Interviewer: The target is a group II intron maturase-specific domain-containing protein from Pseudomonadota.

Target sequence: MRVVTTIPRDKARNFAASLTAKLSGNYSESKIDMVESINRKLKGWAAFYQFVDYKAKVFSYIDGVVFWKLAHWLGHKYRSRLKPLMRHWFKAPASGQSKTWVLYGKTNLGLFSGAILYRLVGHGKKRFRWRLPEGNPYLRTDGHNGNPPF

Starting minibinder: GDDDDGLSKKEFKKILRIYRKYKPKIEEGIANGMSKDEVIESVLDAADNDEESSDILMMMLLAGMMMDDDEDDDPYNFRRSLDQLADAFEWLLQ

Here is the predicted structure of the unmutated complex.
């Protein structure tokens, strides 16, 4: 008989709050650095709980809260409603991949870069591959690693 | 803050209420053979004259789209992803 493990609700709630604490302000911070900070925490948390039996519900919860708070943060930062934001930045990172936030812009240090919001629910399912510089948001070849007009 | 850093219980309850209100429209679209994108547009059109519900519903649908492992444009998998997200939100309310 194998011990079945779960993630406690209060741990999930506390992690979601920790992830999104900066998204209640800090609107001058680079969206690139913001997403990278969130991604580091998501990936670490996914690795810590990777062998838990009943993680899908918690992963869905965390992803949902992060999606919601990031969308509102971007809306406030750029004074935009959701629909224009998603048209610009809610897309598949590569053909055949699930949509997520794919952002381009300057880092806090002023460098042009990109960031793809990590999906906990996609942990262990790797369909996305960087094949060519054109398909990699961090390695743009069009002369600009820049922000969209928005 | 109590819920400044996440979503409050009040916010989750509102999201779930609005999702349940429009879930039959999602199911109707699937039964009529609509693609995932067609279902999304149909449901958002149905909510167009309720601006707050429309924004919350769009957020829910996009979050579900992000959670769908989108190898195919399969509306049944999309509905399942939305139901899983809603179940997760309800579980956290308890």
């Amino acid at each position: 008989m194998r011990v079945v493990t779960t993630i406690p609700r209060d741990k999930a709630r506390n992690f979601a709050a920790s992830l999104t604490a900066k998204l209640s302000g800090n609107y001058s911070e680079s969206k690139i650095d913001m997403v990278e900070s969130i991604n580091r925490k998501l990936k670490g948390w996914a690795a810590f709980y990777q062998f838990v039996d009943y993680k899908a519900k918690v992963f869905s919860y965390i992803d949902g809260v992060v999606f919601w708070k990031l969308a509102h943060w971007l809306g406030h930062k750029y004074r935009s409603r959701l629909k224009p934001l998603m048209r610009h930045w809610f897309k598949a990172p590569a053909s055949g991949q699930s949509k997520t936030w794919v952002l381009y812009g300057k880092t806090n240090l002023g460098l042009f870069s990109g960031a793809i919001l990590y999906r906990l629910v996609g942990h262990g399912k790797k369909r996305f591959r960087w094949r060519l510089p054109e398909g990699n948001p961090y390695l743009r070849t069009d002369g600009h690693n820049g922000n969209p007009p928005f | 803050g109590d819920d400044d850093d996440g979503l409050s219980k009040k916010e989750f309850k509102k999201i779930l209420r609005i999702y349940r209100k429009y879930k039959p429209k999602i199911e109707e679209g699937i039964a009529n053979g609509m693609s995932k994108d067609e279902v999304i547009e149909s449901v958002l059109d149905a909510a167009d004259n309720d601006e707050e519900s429309s924004d919350i519903l769009m957020m829910m649908l996009l979050a579900g789209m992000m959670m769908d492992d989108d190898e195919d444009d399969d509306p049944y998998n999309f509905r399942r992803s939305l139901d899983q997200l809603a179940d997760a939100f309800e579980w956290l309310l308890q």

Designer: Every structure and change in binding here is predicted, not measured.

Interviewer: Binder Ile15, in helix 1, touches target Trp68. Is Ile15 to Met an upgrade or a downgrade?

Designer: A predicted downgrade. Met still reaches Trp68, but binder Met60 no longer does, suggesting that compact Ile fits this cluster better.

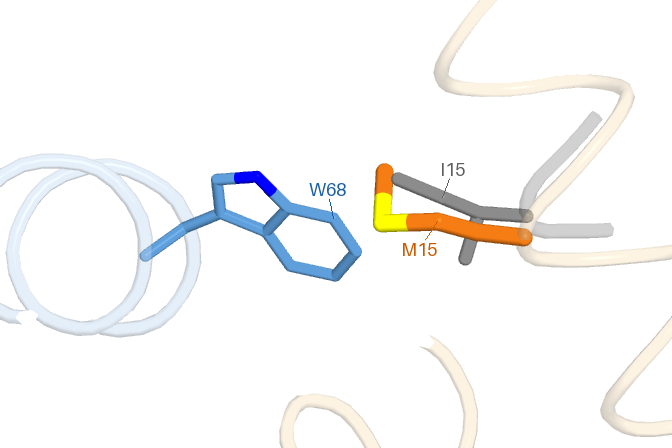
Ile15 to Met beside target Trp68, with the old side chain gray, the new orange and target residues blue. Throughout, dashed lines are the polar contacts of just the one model drawn; the text counts only contacts that most of the models share.

Interviewer: In helix 4, Ala88 touches target Lys57 and Tyr61, and Leu92 meets target Arg9, Arg13 and Tyr61. Does mutating both to Tyr favour binding or disfavour it?

Designer: It heavily disfavours predicted binding. No reliable pose emerges, so crowding by the rings is only a guess.

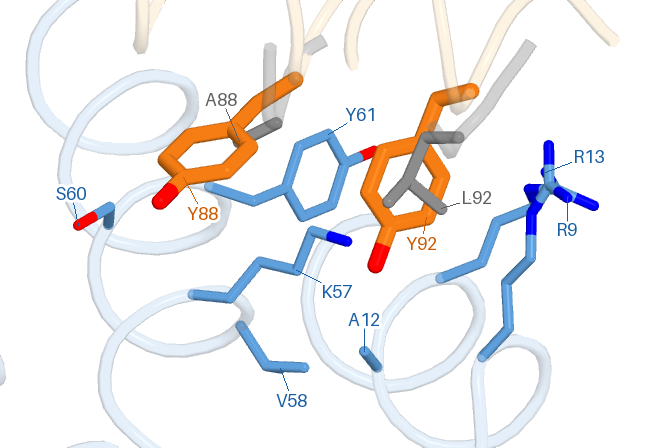
Ala88 to Tyr and Leu92 to Tyr near target Arg9, Arg13, Lys57 and Tyr61.

Interviewer: Loop residue Leu7 contacts target Val65 and Trp68; Leu62, in helix 3, contacts target Phe67, Leu82, Met86 and Phe90. How would Leu7 to Phe with Leu62 to Ile change the interaction?

Designer: It is predicted to weaken greatly. Ile62 keeps those partners, while Phe7 loses both and only grazes target Arg13. That implicates position 7 without isolating it.

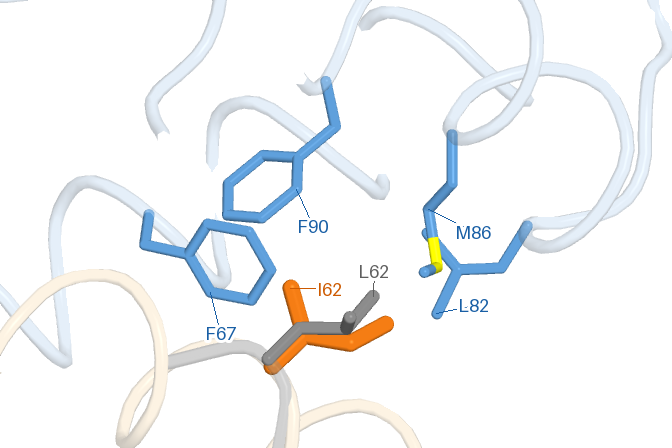
Leu62 to Ile among target Phe67, Leu82, Met86 and Phe90.

Interviewer: Phe89, in helix 4, rests against target Tyr61 and Gly64. Does Phe89 to Met make a stronger or weaker binder?

Designer: Much weaker, as modelled. Met contacts target Trp68 instead, and binder Ile56 loses that contact. A flat ring probably suits the surface that glycine leaves open.

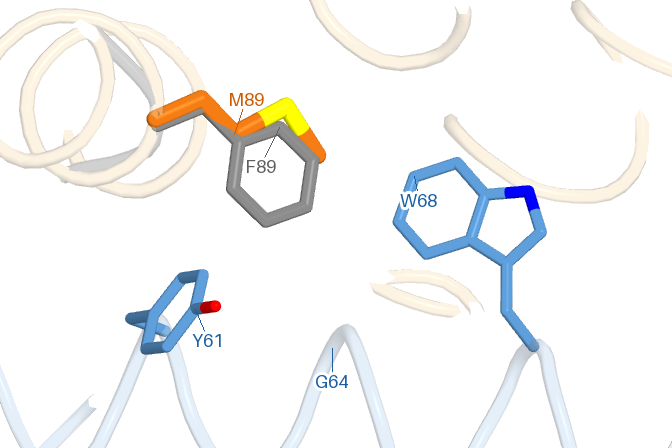
Phe89 to Met with target Tyr61, Gly64 and Trp68.

Interviewer: Loop residue Asp68 has a backbone hydrogen bond with target Ser98. How does binding shift, if at all, with Asp68 to Pro?

Designer: The prediction shifts downward. Pro touches target Val121 but the bond is gone, perhaps because proline constrains the loop and lacks an amide hydrogen.

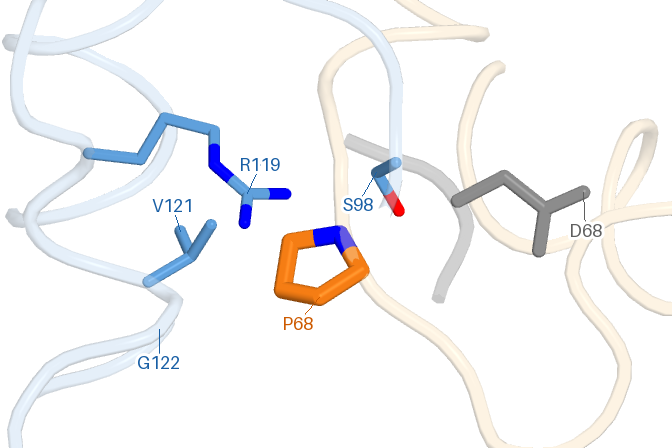
Asp68 to Pro near target Ser98 and Val121, with the old binder laid onto the new pose.

Interviewer: Met67, in helix 3, touches target Ser60, Asp63 and Val121. Is Met67 to Asp an upgrade or a downgrade?

Designer: A computed downgrade. Of those partners only Val121 remains. The shorter side chain likely covers less surface, and target Asp63 may repel it.

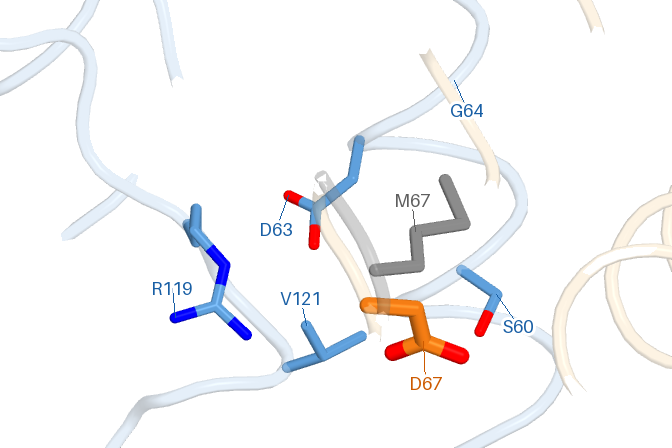
Met67 to Asp beside target Ser60, Asp63 and Val121.

Interviewer: Phe12, in helix 1, contacts target Tyr61 and Val65. Does Phe12 to Ile favour binding when paired with Leu62 to Val, at the target's Phe67 patch?

Designer: Predicted binding is about unchanged, so the starting design remains the current lead. Ile12 only brushes Tyr61, and Val62 loses target Leu82. The contacts don't explain why this is tolerated.

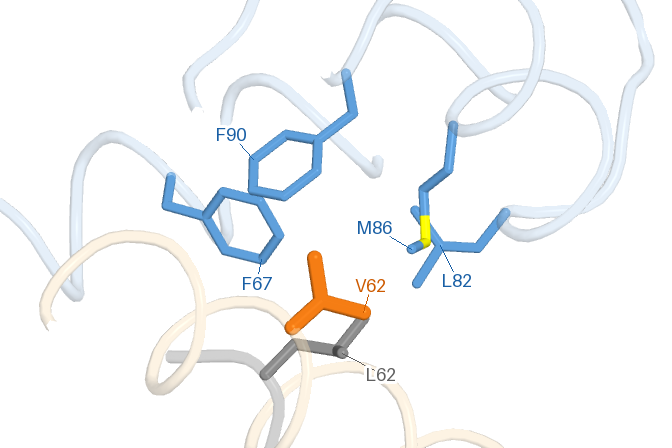
Leu62 to Val among target Phe67, Leu82, Met86 and Phe90.

Interviewer: Returning to Ile15, against target Trp68, how would Ile15 to Trp change the interaction?

Designer: It would weaken it sharply, by prediction. The new ring touches Trp68, but binder Leu7 and Met60 lose it, as though crowded out.

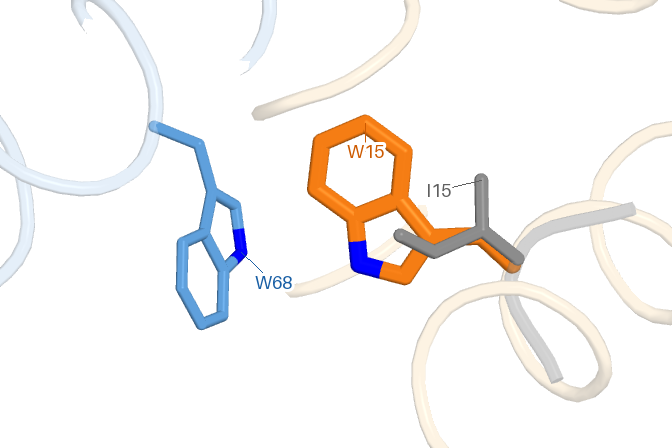
Ile15 to Trp beside target Trp68.

Interviewer: Met58, in helix 3, touches target Leu82 and Lys83; Pro75, in helix 4, has no lasting target contact. Is the mutant with Met58 to Val and Pro75 to Ala stronger or weaker?

Designer: Weaker, as computed. Val58 keeps Leu82 but loses Lys83. Shorter reach may matter, though losing the proline could contribute.

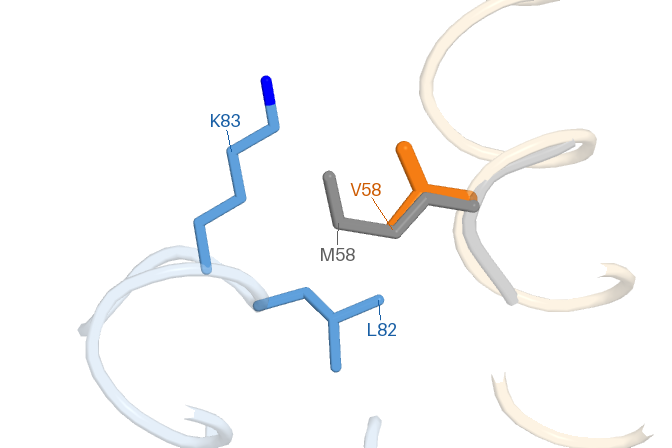
Met58 to Val beside target Leu82 and Lys83.

Interviewer: Leu62 sits against target Phe67, Leu82, Met86 and Phe90. How does binding shift with Leu62 to Tyr?

Designer: Upward in the prediction, and this mutant becomes the current lead. Tyr keeps all but Leu82, while binder Asp55 loses its salt bridge to target Arg81. An aromatic ring plausibly suits the phenylalanines and methionine better.

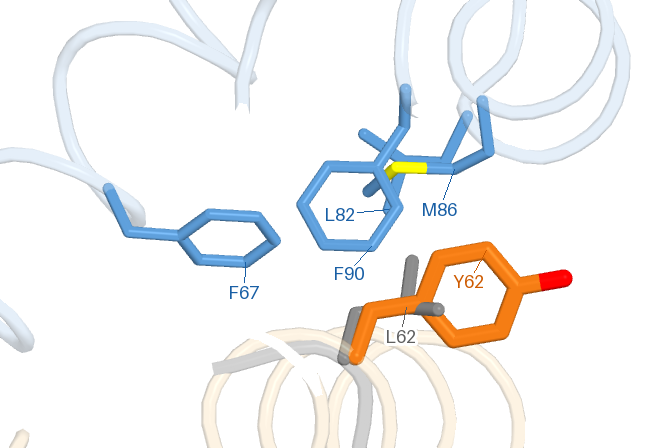
Leu62 to Tyr among target Phe67, Leu82, Met86 and Phe90.

Interviewer: Glu51, in helix 3, has no consistent target partner. Is Glu51 to Tyr an upgrade or a downgrade?

Designer: Neither; a predicted sideways move, and it isn't kept. Tyr finds no regular partner either, which may be why.

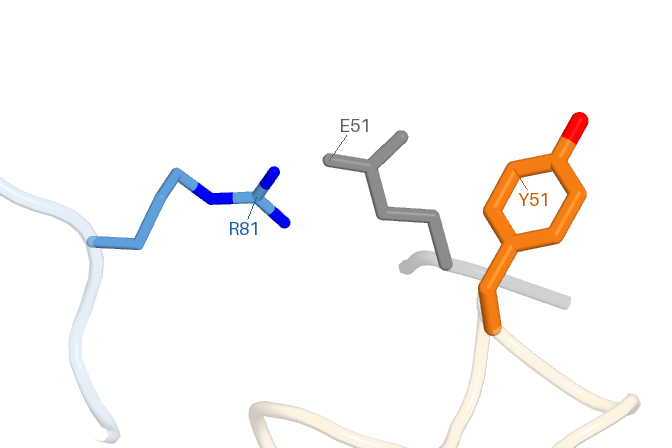
Glu51 to Tyr with target Arg81.

Interviewer: Met59, in helix 3, touches target Phe67, Trp68, Ala71 and Leu82; Leu92 meets target Arg9, Arg13 and Tyr61. Do Met59 to Arg and Leu92 to Lys favour binding or disfavour it?

Designer: Neither, the prediction suggests, so the current lead stands. Arg59 hydrogen-bonds to the Trp68 backbone and contacts target Trp68, His72 and Leu82, while Lys92 keeps only Tyr61. Gains and losses may cancel.

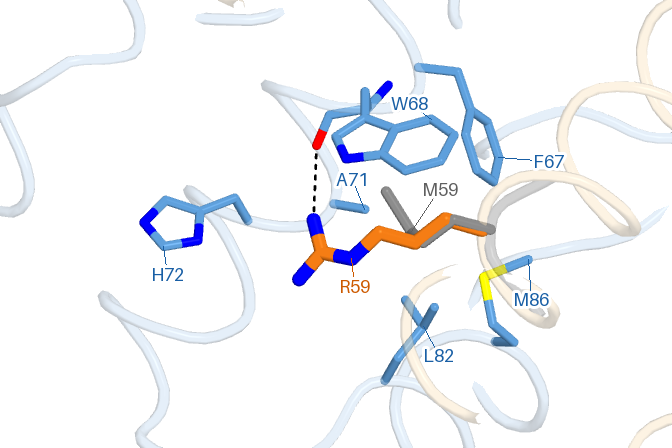
Met59 to Arg near target Phe67, Trp68, His72 and Leu82.

Interviewer: With Met59 against target Trp68, and Met67 against target Ser60, Asp63 and Val121, how would Met59 to Ile plus Met67 to Trp change the interaction?

Designer: The expected weakening is large, and there is no trustworthy pose to read. Branched or bulky groups may fit poorly where flexible methionines sit, but either mutation could be responsible.

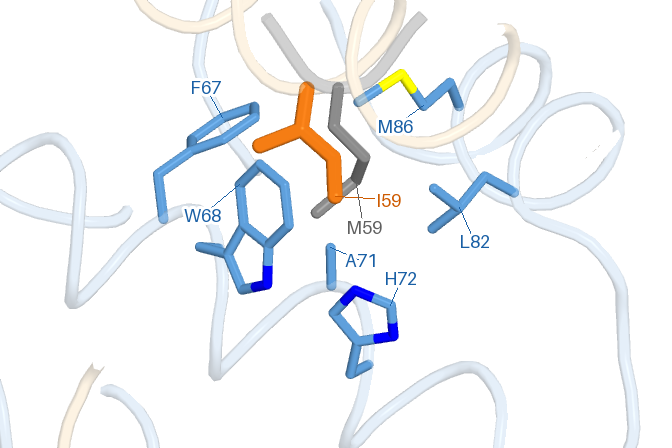
Met59 to Ile near target Phe67, Trp68, Ala71 and Leu82.

Interviewer: Glu51 lacks a regular partner, and Tyr62 touches target Phe67, Met86 and Phe90. Do Glu51 to Asp and Tyr62 to Leu make a stronger or weaker binder?

Designer: Weaker, as modelled. Asp51 skims target Arg81, Leu62 regains target Leu82, and binder Asp55 recovers its salt bridge. With the earlier single mutant, this suggests the ring outweighs those contacts.

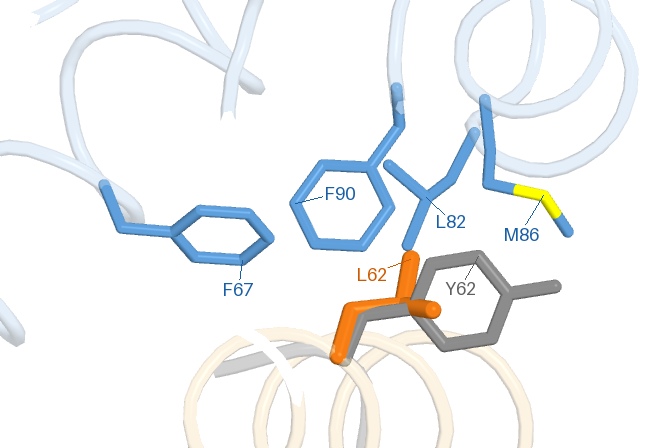
Tyr62 to Leu among target Phe67, Leu82, Met86 and Phe90.

Interviewer: Loop residue Gly6 grazes target Ala17, Thr20 and Lys69; Met66, in helix 3, contacts target Asp63, Phe67, Phe90, Thr100 and Arg119. How does binding shift with Gly6 to Phe and Met66 to Phe?

Designer: The prediction hardly shifts, and neither is kept. Phe6 meets target Trp68, Lys69 and His72, and Phe66 adds target Leu117. Contacts lost by binder Asp5 and Phe89 may offset this.

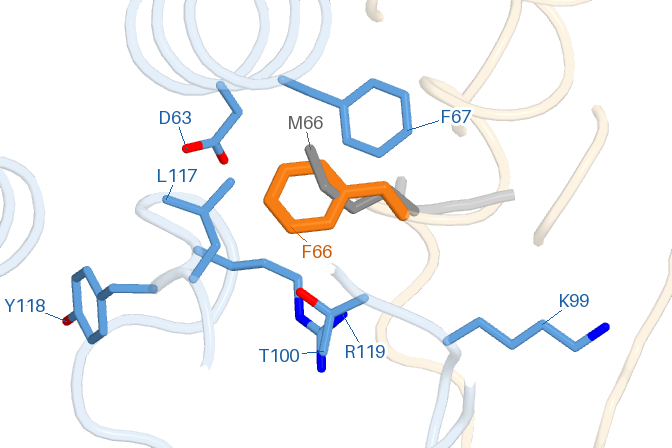
Met66 to Phe near target Asp63, Phe67, Thr100, Leu117 and Arg119.

Interviewer: Leu44, in helix 2, makes no sustained target contact; Leu92 touches target Arg9, Arg13 and Tyr61. Is Leu44 to Val with Leu92 to Val an upgrade or a downgrade?

Designer: A predicted upgrade, and both join the current lead. Val92 releases Arg9 but keeps Tyr61 and Arg13, including its backbone hydrogen bond, and binder Trp91 gains target Ala12. The smaller residue may let helix 4 settle, although Val44, still without a target partner, could act through the fold.

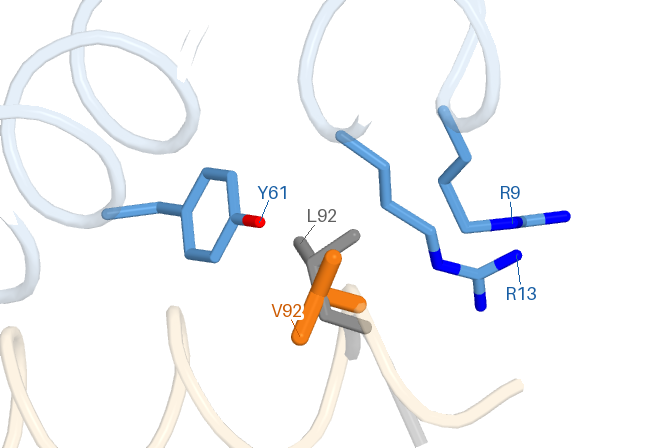
Leu92 to Val beside target Arg9, Arg13 and Tyr61.

Interviewer: Which design is best overall?

Designer: The one carrying Leu44 to Val, Leu62 to Tyr and Leu92 to Val. It has a confidently modelled interface and is predicted to bind far better than the start.

Final sequence: GDDDDGLSKKEFKKILRIYRKYKPKIEEGIANGMSKDEVIESVVDAADNDEESSDILMMMLYAGMMMDDDEDDDPYNFRRSLDQLADAFEWVLQ

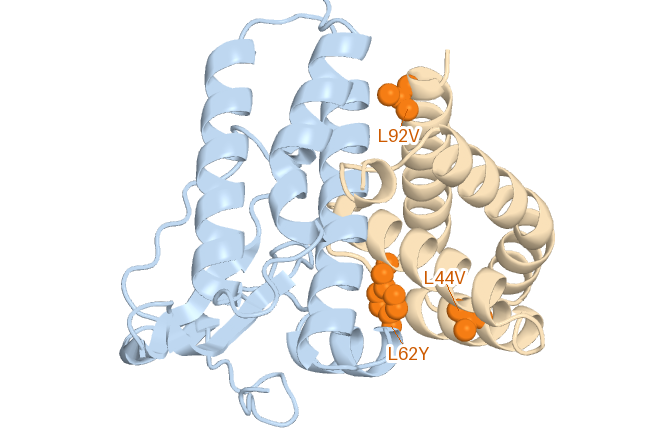
The final complex, target pale blue and binder pale orange, with the mutated side chains as orange spheres.

Interviewer: What does this target want from a binder?

Designer: The predictions favour broad hydrophobic contact along helix 3: aromatic Tyr62 against target Phe67, Met86 and Phe90, with long, flexible side chains at 58, 59 and 67, and Met or perhaps Phe at 66. Around target Trp68, they favour modest aliphatic residues at binder 7 and 15. Near target Tyr61, they favour Phe89 and, judging from paired mutations, small residues at 88 and 92. At the edges, binder acids such as Asp55 and Asp69 pair with the target's basic residues.

They argue against Met or Trp at binder 15, Asp at 67, Pro at 68 and Met at 89. Less certainly, they discourage large rings at 7, 67, 88 and 92.